A nanobody against a cupin domain protein from Chloroflexota

The surface this nanobody covers is mostly hydrophobic. It combines a short strand, a leucine-rich helix near the target's C-terminus and several proline-bearing loops, with charged side chains nearby. The structures and binding effects described here are a model's predictions, plausible guesses that have not been measured.

The target: MPEPNEIRATKEEMKRVKRCWALPSIQLGPGAVAHLFAAKNMTVSFISQEPHCSFRVHSHEPEEIVIVLEGERDEIVDGKLYRITSGDIMTVPSGAAHGSYTHESGCKVIEVFSPPRLDLLARLQPSEGK

The starting nanobody: QVQLQESGGGLVQAGGSLRVSCAASGRTSSSYLMAWFRQAPGKEREFLAAMISTEYTMYGDSVRGRFTISRDYAKNSVDLQLDGLRPEDTAVYYCAAFKLPKYPLNPANADYWGQGTQVTVSS

The two are predicted to dock like this:
Amino acid sequence: MPEPNEIRATKEEMKRVKRCWALPSIQLGPGAVAHLFAAKNMTVSFISQEPHCSFRVHSHEPEEIVIVLEGERDEIVDGKLYRITSGDIMTVPSGAAHGSYTHESGCKVIEVFSPPRLDLLARLQPSEGK
Amino acid sequence: QVQLQESGGGLVQAGGSLRVSCAASGRTSSSYLMAWFRQAPGKEREFLAAMISTEYTMYGDSVRGRFTISRDYAKNSVDLQLDGLRPEDTAVYYCAAFKLPKYPLNPANADYWGQGTQVTVSS
Repeated sequence: MPEPNEIRATKEEMKRVKRCWALPSIQLGPGAVAHLFAAKNMTVSFISQEPHCSFRVHSHEPEEIVIVLEGERDEIVDGKLYRITSGDIMTVPSGAAHGSYTHESGCKVIEVFSPPRLDLLARLQPSEGK
Repeated sequence: QVQLQESGGGLVQAGGSLRVSCAASGRTSSSYLMAWFRQAPGKEREFLAAMISTEYTMYGDSVRGRFTISRDYAKNSVDLQLDGLRPEDTAVYYCAAFKLPKYPLNPANADYWGQGTQVTVSS
């Protein structure tokens, strides 16, 4: 129950609330789009992956949390495959080699990074073919 | 391959405002993170602000609320609006570009630097 002094945010104050699938996006690779949100200490990525989409194994210093919203994918972490499906959450440790693969269904996932993924956010700049 | 040139520095009275600009030429790319640093005499370069992307910016704690970073696409420049200037803001202001930015932005990892523009704030 709301406390007696809690009031509704104004329209201006509501600007801190974003619609995740309307955030600026990049093409991560064939069949995968990420909508990116920059916070001070985190980056959040809302990813839509088509069926039969794969991401090559890679690593990054930020720790990653994966939350599956819809569908399923295999998450590869240090050579092991973890099938994750809607409602699941897992971590990918800092620096761990990881990748993913979708099967007959695609997926929608949230990936949260801390500290920020400046490399991903920088890709929102207009491309000049470099 | 990227050349950065700062402009807009000068002498200003305390409480005043100044706009510094960083023009980029050469093989510029939207994937480069553009940032402003400053260096006061005898001190290390201090992070001020970064234009992470078209939608996102980042500020150093000491200047948040007083300085505003923006991009001018027509001039291919990244500008820093300096408001509420104090004598402590006296420094050489530097523009930097990062090809593969990592948090936190370390001056030692910048790929390109401008020559700097002097900002002097008198009382």

Numbering runs sequentially along each chain, with no antibody scheme. The binder's CDR2 reaches the target's strand (L36 to A38), helix and tail, while CDR3 gathers around target L118. In each round a script mutates the incumbent, the best design so far, and the result is compared with it. All mutations are in the binder.

The first round pairs Y56I with Y103F. In CDR2, Y56 hydrogen bonds to the backbone of target L36 and lies against L36, F37, A38, L121 and L124. In CDR3, Y103 covers target P115, P116 and L118. Predicted binding is much weaker, and the model cannot place the binder reliably. Both hydroxyls and one ring are gone, but neither mutation can be blamed alone.

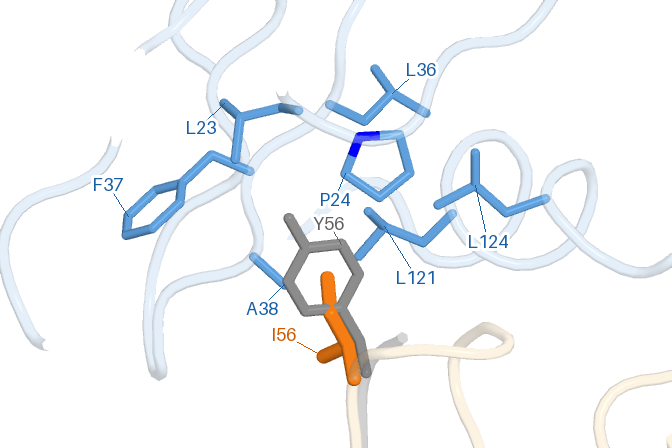
Y56I laid onto the earlier pose near target L36, F37 and A38, with the old side chain gray, the new one orange and target residues blue. Dashes in these pictures mark polar contacts in a single prediction; some don't hold up in repeat predictions, and the text doesn't count them.

Next comes S53Y, at a CDR2 serine touching target L124. It is predicted to be strongly deleterious. No dependable pose emerges, perhaps because a tyrosine ring is too bulky beside the end of the helix.

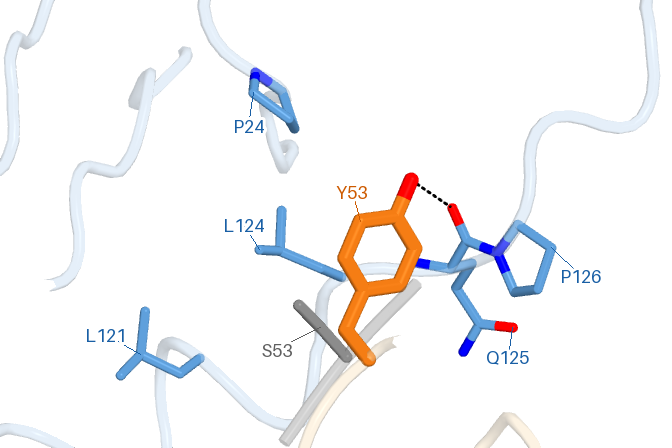
S53Y with target L121, L124 and P126.

Round three combines Y32P and E55I. Y32, in CDR1, has no consistent target contact, while E55, in CDR2, rests against target P24. The pair is predicted to be beneficial and becomes the incumbent. P32 still makes no lasting contact, and I55 keeps P24. Isoleucine plausibly suits a proline ring better than a charged glutamate does, though the credit cannot be divided between the mutations.

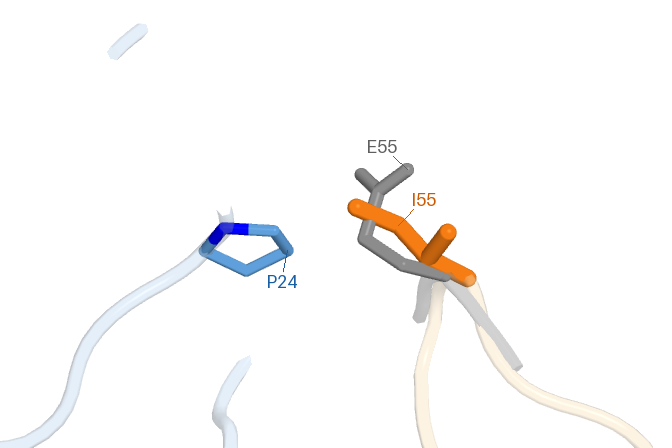
E55I beside target P24.

Y103L replaces the ring covering target P115, P116 and L118. Predicted binding falls sharply, leaving the pose uncertain. Aromatic rings stack well on prolines, and hydrophobicity alone may be a poor substitute.

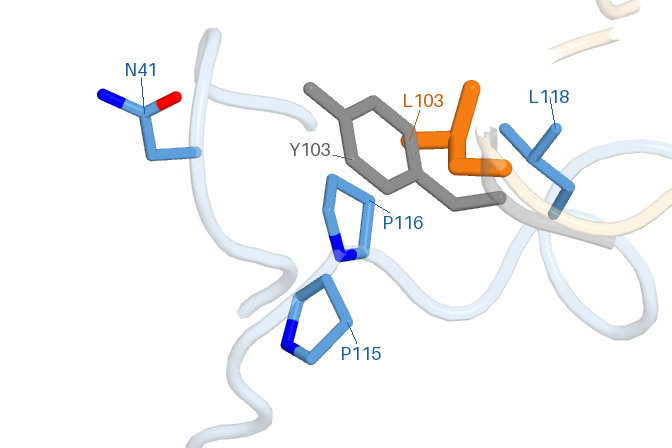
Y103L with target P115, P116 and L118.

Y56H changes the tyrosine that bonds to target L36 and spans the strand and helix. The mutation is predicted to be highly deleterious, with no trustworthy placement of the binder. Shorter and more polar, histidine probably cannot both reach that backbone and fill the hydrophobic space.

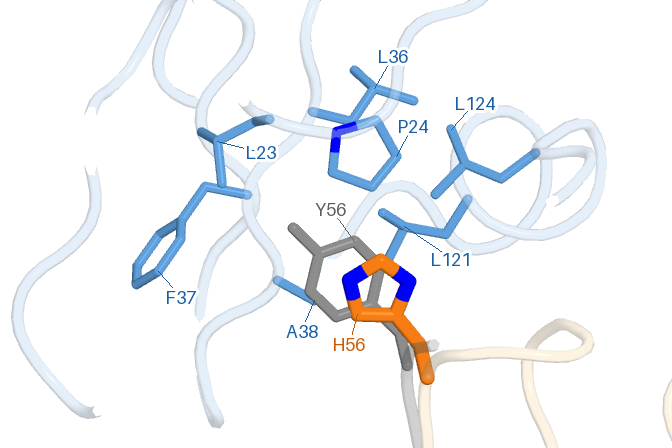
Y56H with target L36, F37, A38, L121 and L124.

In CDR2, I52W enlarges a residue nestled against target L118 and L121. Predicted binding is far weaker. The model finds no convincing arrangement, which suggests there is too little room against the helix for an indole.

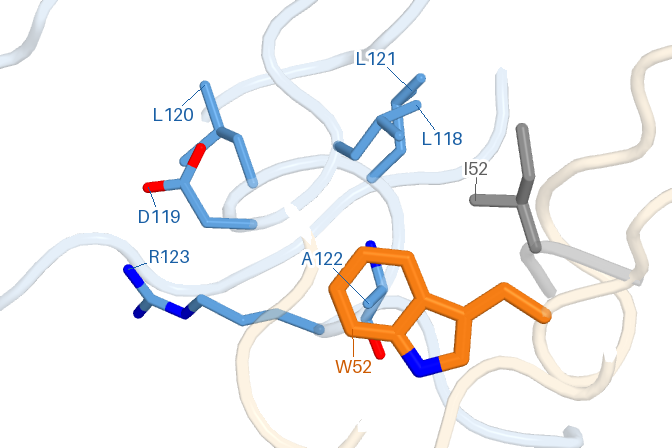
I52W laid onto the earlier pose near target L118 and L121.

Round seven tries T54V together with Y56H. T54, in CDR2, touches target P126, and Y56 holds the strand and neighboring leucines. The combination is predicted to be very deleterious, and its pose is unresolved. Y56H did the same alone, so this says little about valine.

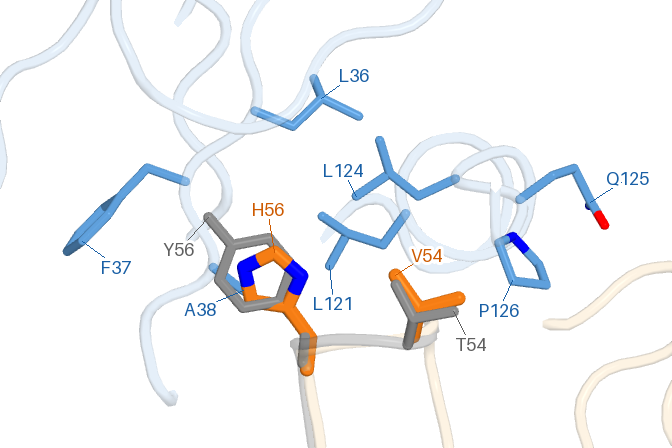
Y56H and T54V with target L36, F37, A38 and P126.

S53N alters a serine that only grazes target L121 and L124 in the incumbent. Predicted binding is stronger, and the mutation is carried forward. N53 hydrogen bonds to the backbone of target A122 and L124 and touches P126. Binder P32 and P101 now meet A122, and I55 takes over from T54 against P126. Helix ends expose backbone groups that need partners, and a compact amide seems well suited to these.

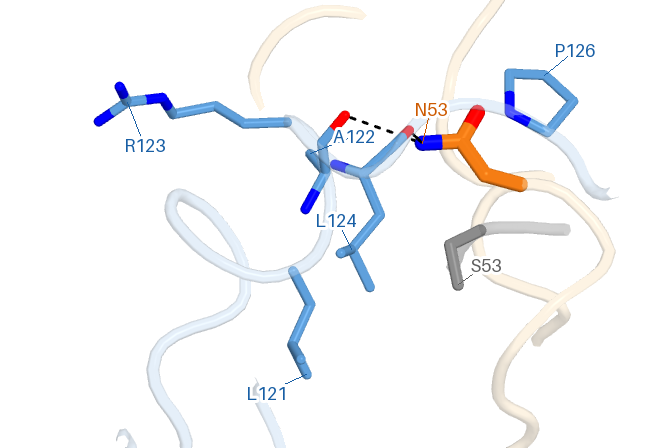
S53N with target A122, L124 and P126.

Round nine joins N53S to Y103W, changing the asparagine bonded to target A122 and L124 and the tyrosine over P115, P116 and L118. Predicted binding drops steeply. Serine loses those hydrogen bonds, while tryptophan keeps P116 and L118 but misses P115. Undoing S53N presumably explains some of the decline, and tryptophan may add to it.

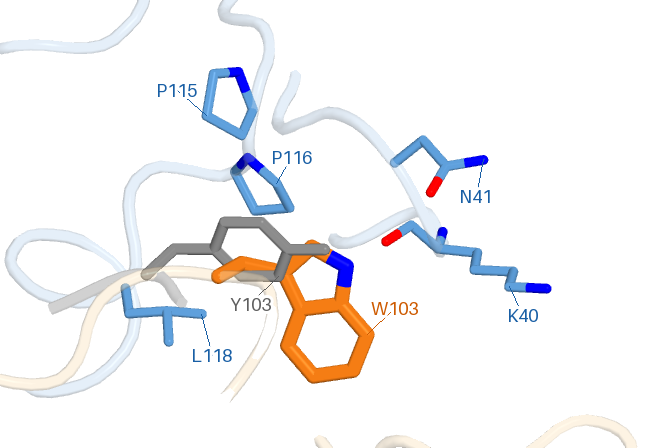
Y103W with target P115, P116 and L118.

N53R puts a long, charged side chain where asparagine bonds to target A122 and L124 and touches P126. This is predicted to be strongly deleterious. Arginine keeps those interactions, but the pose shifts: I55 leaves target P24 and P126, and Y56 trades its backbone bond with L36 for one with K40. Accommodating the extra length apparently displaces the rest of CDR2.

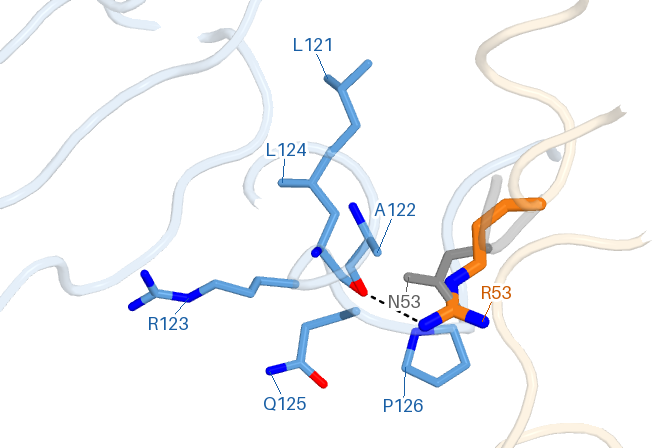
N53R with target A122, L124 and P126.

With N53I, the same backbone-bonding asparagine gives way to a branched hydrocarbon. Predicted binding is much weaker. I53 touches only target L124, and Y56 slips off L36 and F37. Isoleucine cannot supply side-chain hydrogen bonds, and its shape may also unseat the loop.

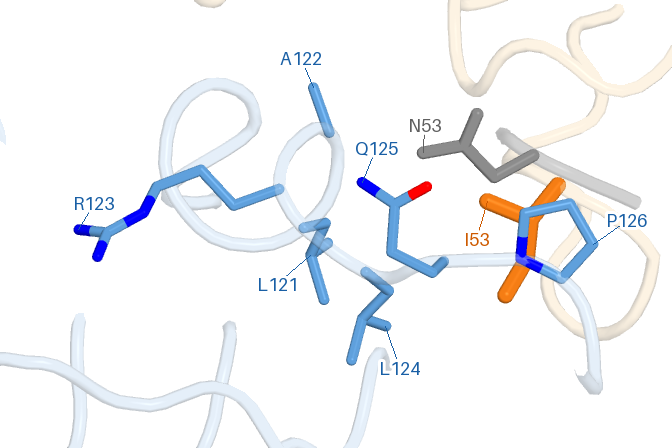
N53I with target A122, L124 and P126.

In CDR3, L105K swaps out a leucine lying against target L118. A large loss of binding is predicted, and the binder has no well-defined position. A charge probably fits badly in this hydrophobic cluster, especially with target K40 nearby.

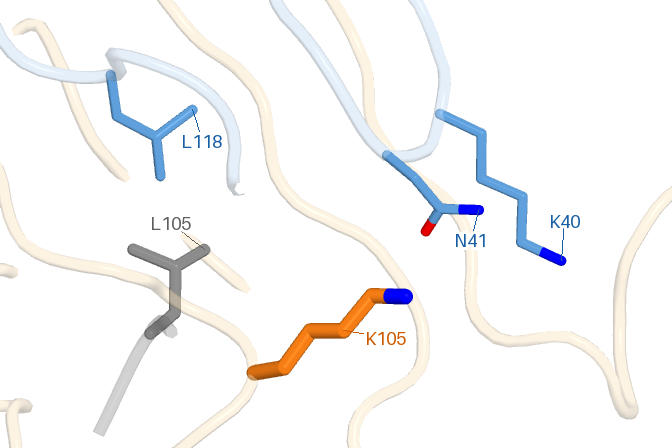
L105K with target K40, N41 and L118.

Y56M returns to the tyrosine that bonds to the backbone of target L36 and bridges the strand to L121 and L124. Predicted binding is far weaker, with no settled pose. Methionine is hydrophobic but has neither a flat ring nor a hydroxyl. Taken with histidine, it suggests that this site needs tyrosine's combination of shape and hydrogen bonding.

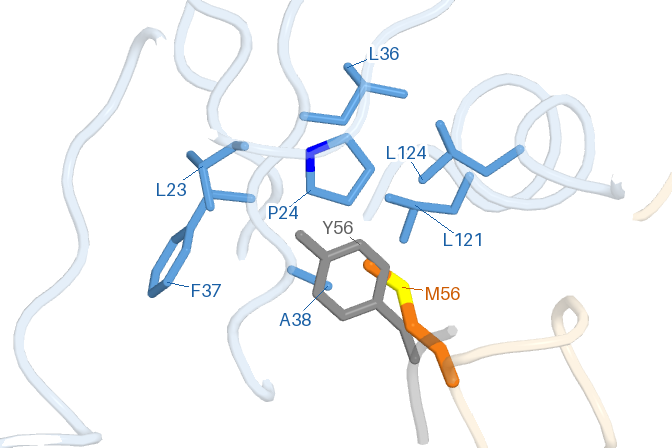
Y56M with target L36, F37, A38, L121 and L124.

T54V now appears alone, at a threonine that just brushes target P126 and S127. It is predicted to be highly deleterious. Valine settles against P126, I55 loses that contact, and N53 gains a bond to the backbone of target L121. These changes do not readily explain so large a loss.

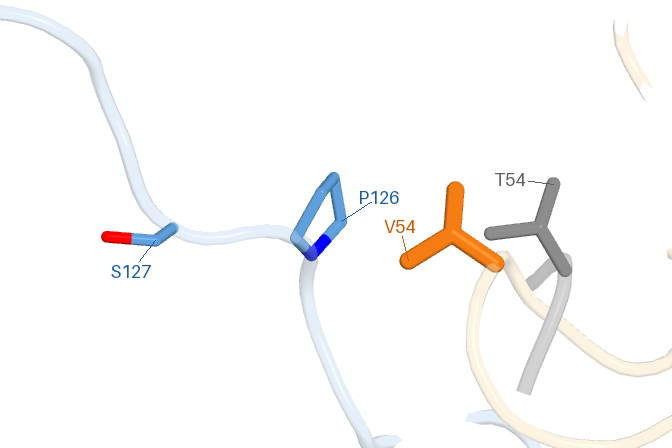
T54V with target P126 and S127.

T54G removes that threonine's side chain, with its light touch on target P126 and S127. The mutation is predicted to be beneficial and joins the incumbent. Glycine hardly meets S127, and I55 loses P126, but N53 adds a hydrogen bond to the backbone of target L121. The main chains of N53 and target S127 also bond, and framework residue Y73 bonds to S127 too. Valine also brought the L121 bond, so the S127 bonds are the likelier source of the gain. Dropping a branched side chain may let the target's tail come closer.

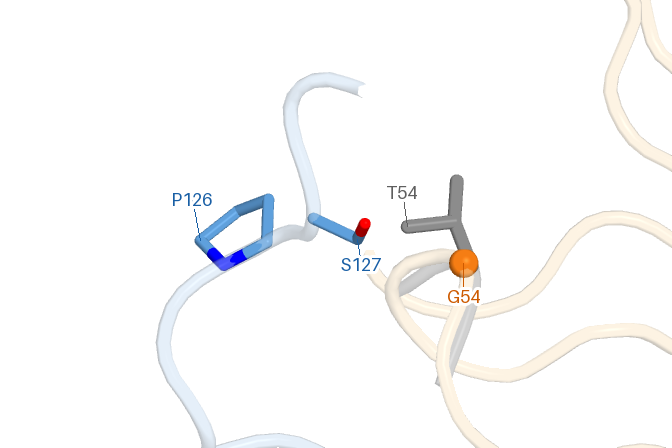
T54G with target P126 and S127.

N53M replaces the asparagine that now bonds to the backbone of target L121, A122, L124 and S127 and rests on P126. Predicted binding is weaker. Methionine lies against A122, L124 and P126 but makes none of the hydrogen bonds, and I55 loses target P24. A flexible side chain can apparently fit here, yet its hydrophobic contacts do not seem to repay the lost bonds.

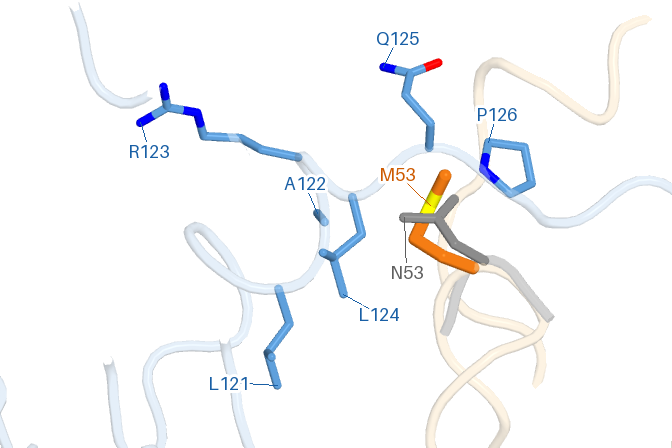
N53M with target L121, A122, L124 and P126.

Y103V shrinks the CDR3 tyrosine lying over target P115, P116 and L118. The change is predicted to be strongly deleterious. Valine still touches all three, but across the interface N53 loses its bond to target L121, I55 leaves P24 and Y56 leaves F37. The smaller side chain may cover the prolines less fully and let the whole binder sit differently.

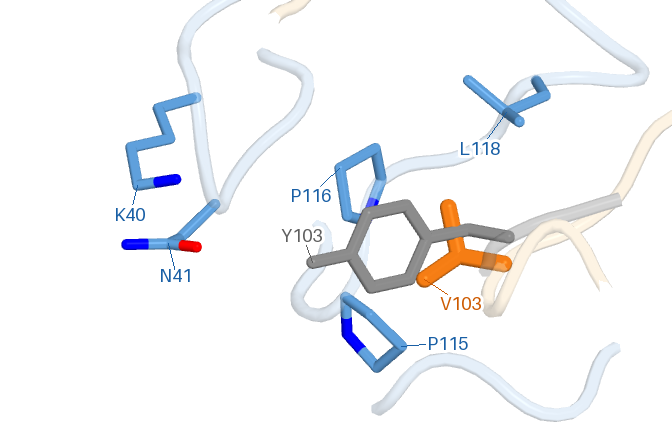
Y103V with target P115, P116 and L118.

The best design overall carries Y32P, S53N, T54G and E55I. Its predicted binding is much stronger than that of the starting nanobody, and the model is confident in its interface.

The final nanobody: QVQLQESGGGLVQAGGSLRVSCAASGRTSSSPLMAWFRQAPGKEREFLAAMINGIYTMYGDSVRGRFTISRDYAKNSVDLQLDGLRPEDTAVYYCAAFKLPKYPLNPANADYWGQGTQVTVSS

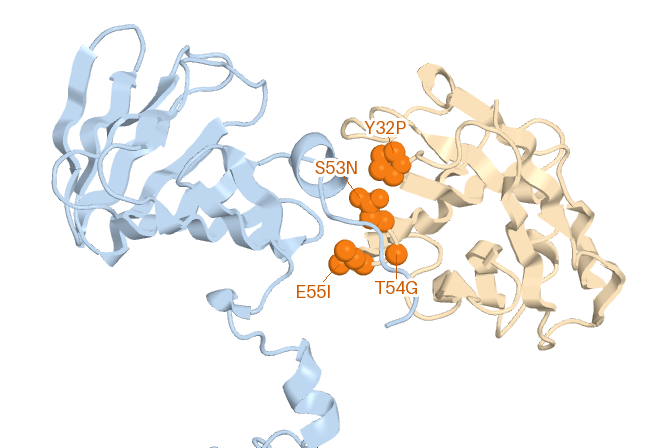
The whole final complex, with the target pale blue, the binder pale orange and the side chains that differ from the start as orange spheres.

The predictions favor a binder with two tyrosine anchors: Y56 bonded to the backbone of target L36 and bridging strand and helix, and Y103 over P115, P116 and L118. Between them, they favor moderately sized hydrophobic side chains, with I52 against target L121 and M58, P101 and L105 around L118. At the end of the helix, the preferred pairing is asparagine at 53 to bond the exposed backbone and glycine at 54, apparently to make room for the tail. I55 on target P24 and P32 on A122 are favored as a pair. The modelled rim also has salt bridges from binder D61 to target K40 and from binder K102 to target E61, though neither was tested. The predictions argue against replacing either anchor, adding bulk at 52, putting large or hydrophobic residues at 53 or valine at 54, and bringing a positive charge up against target L118.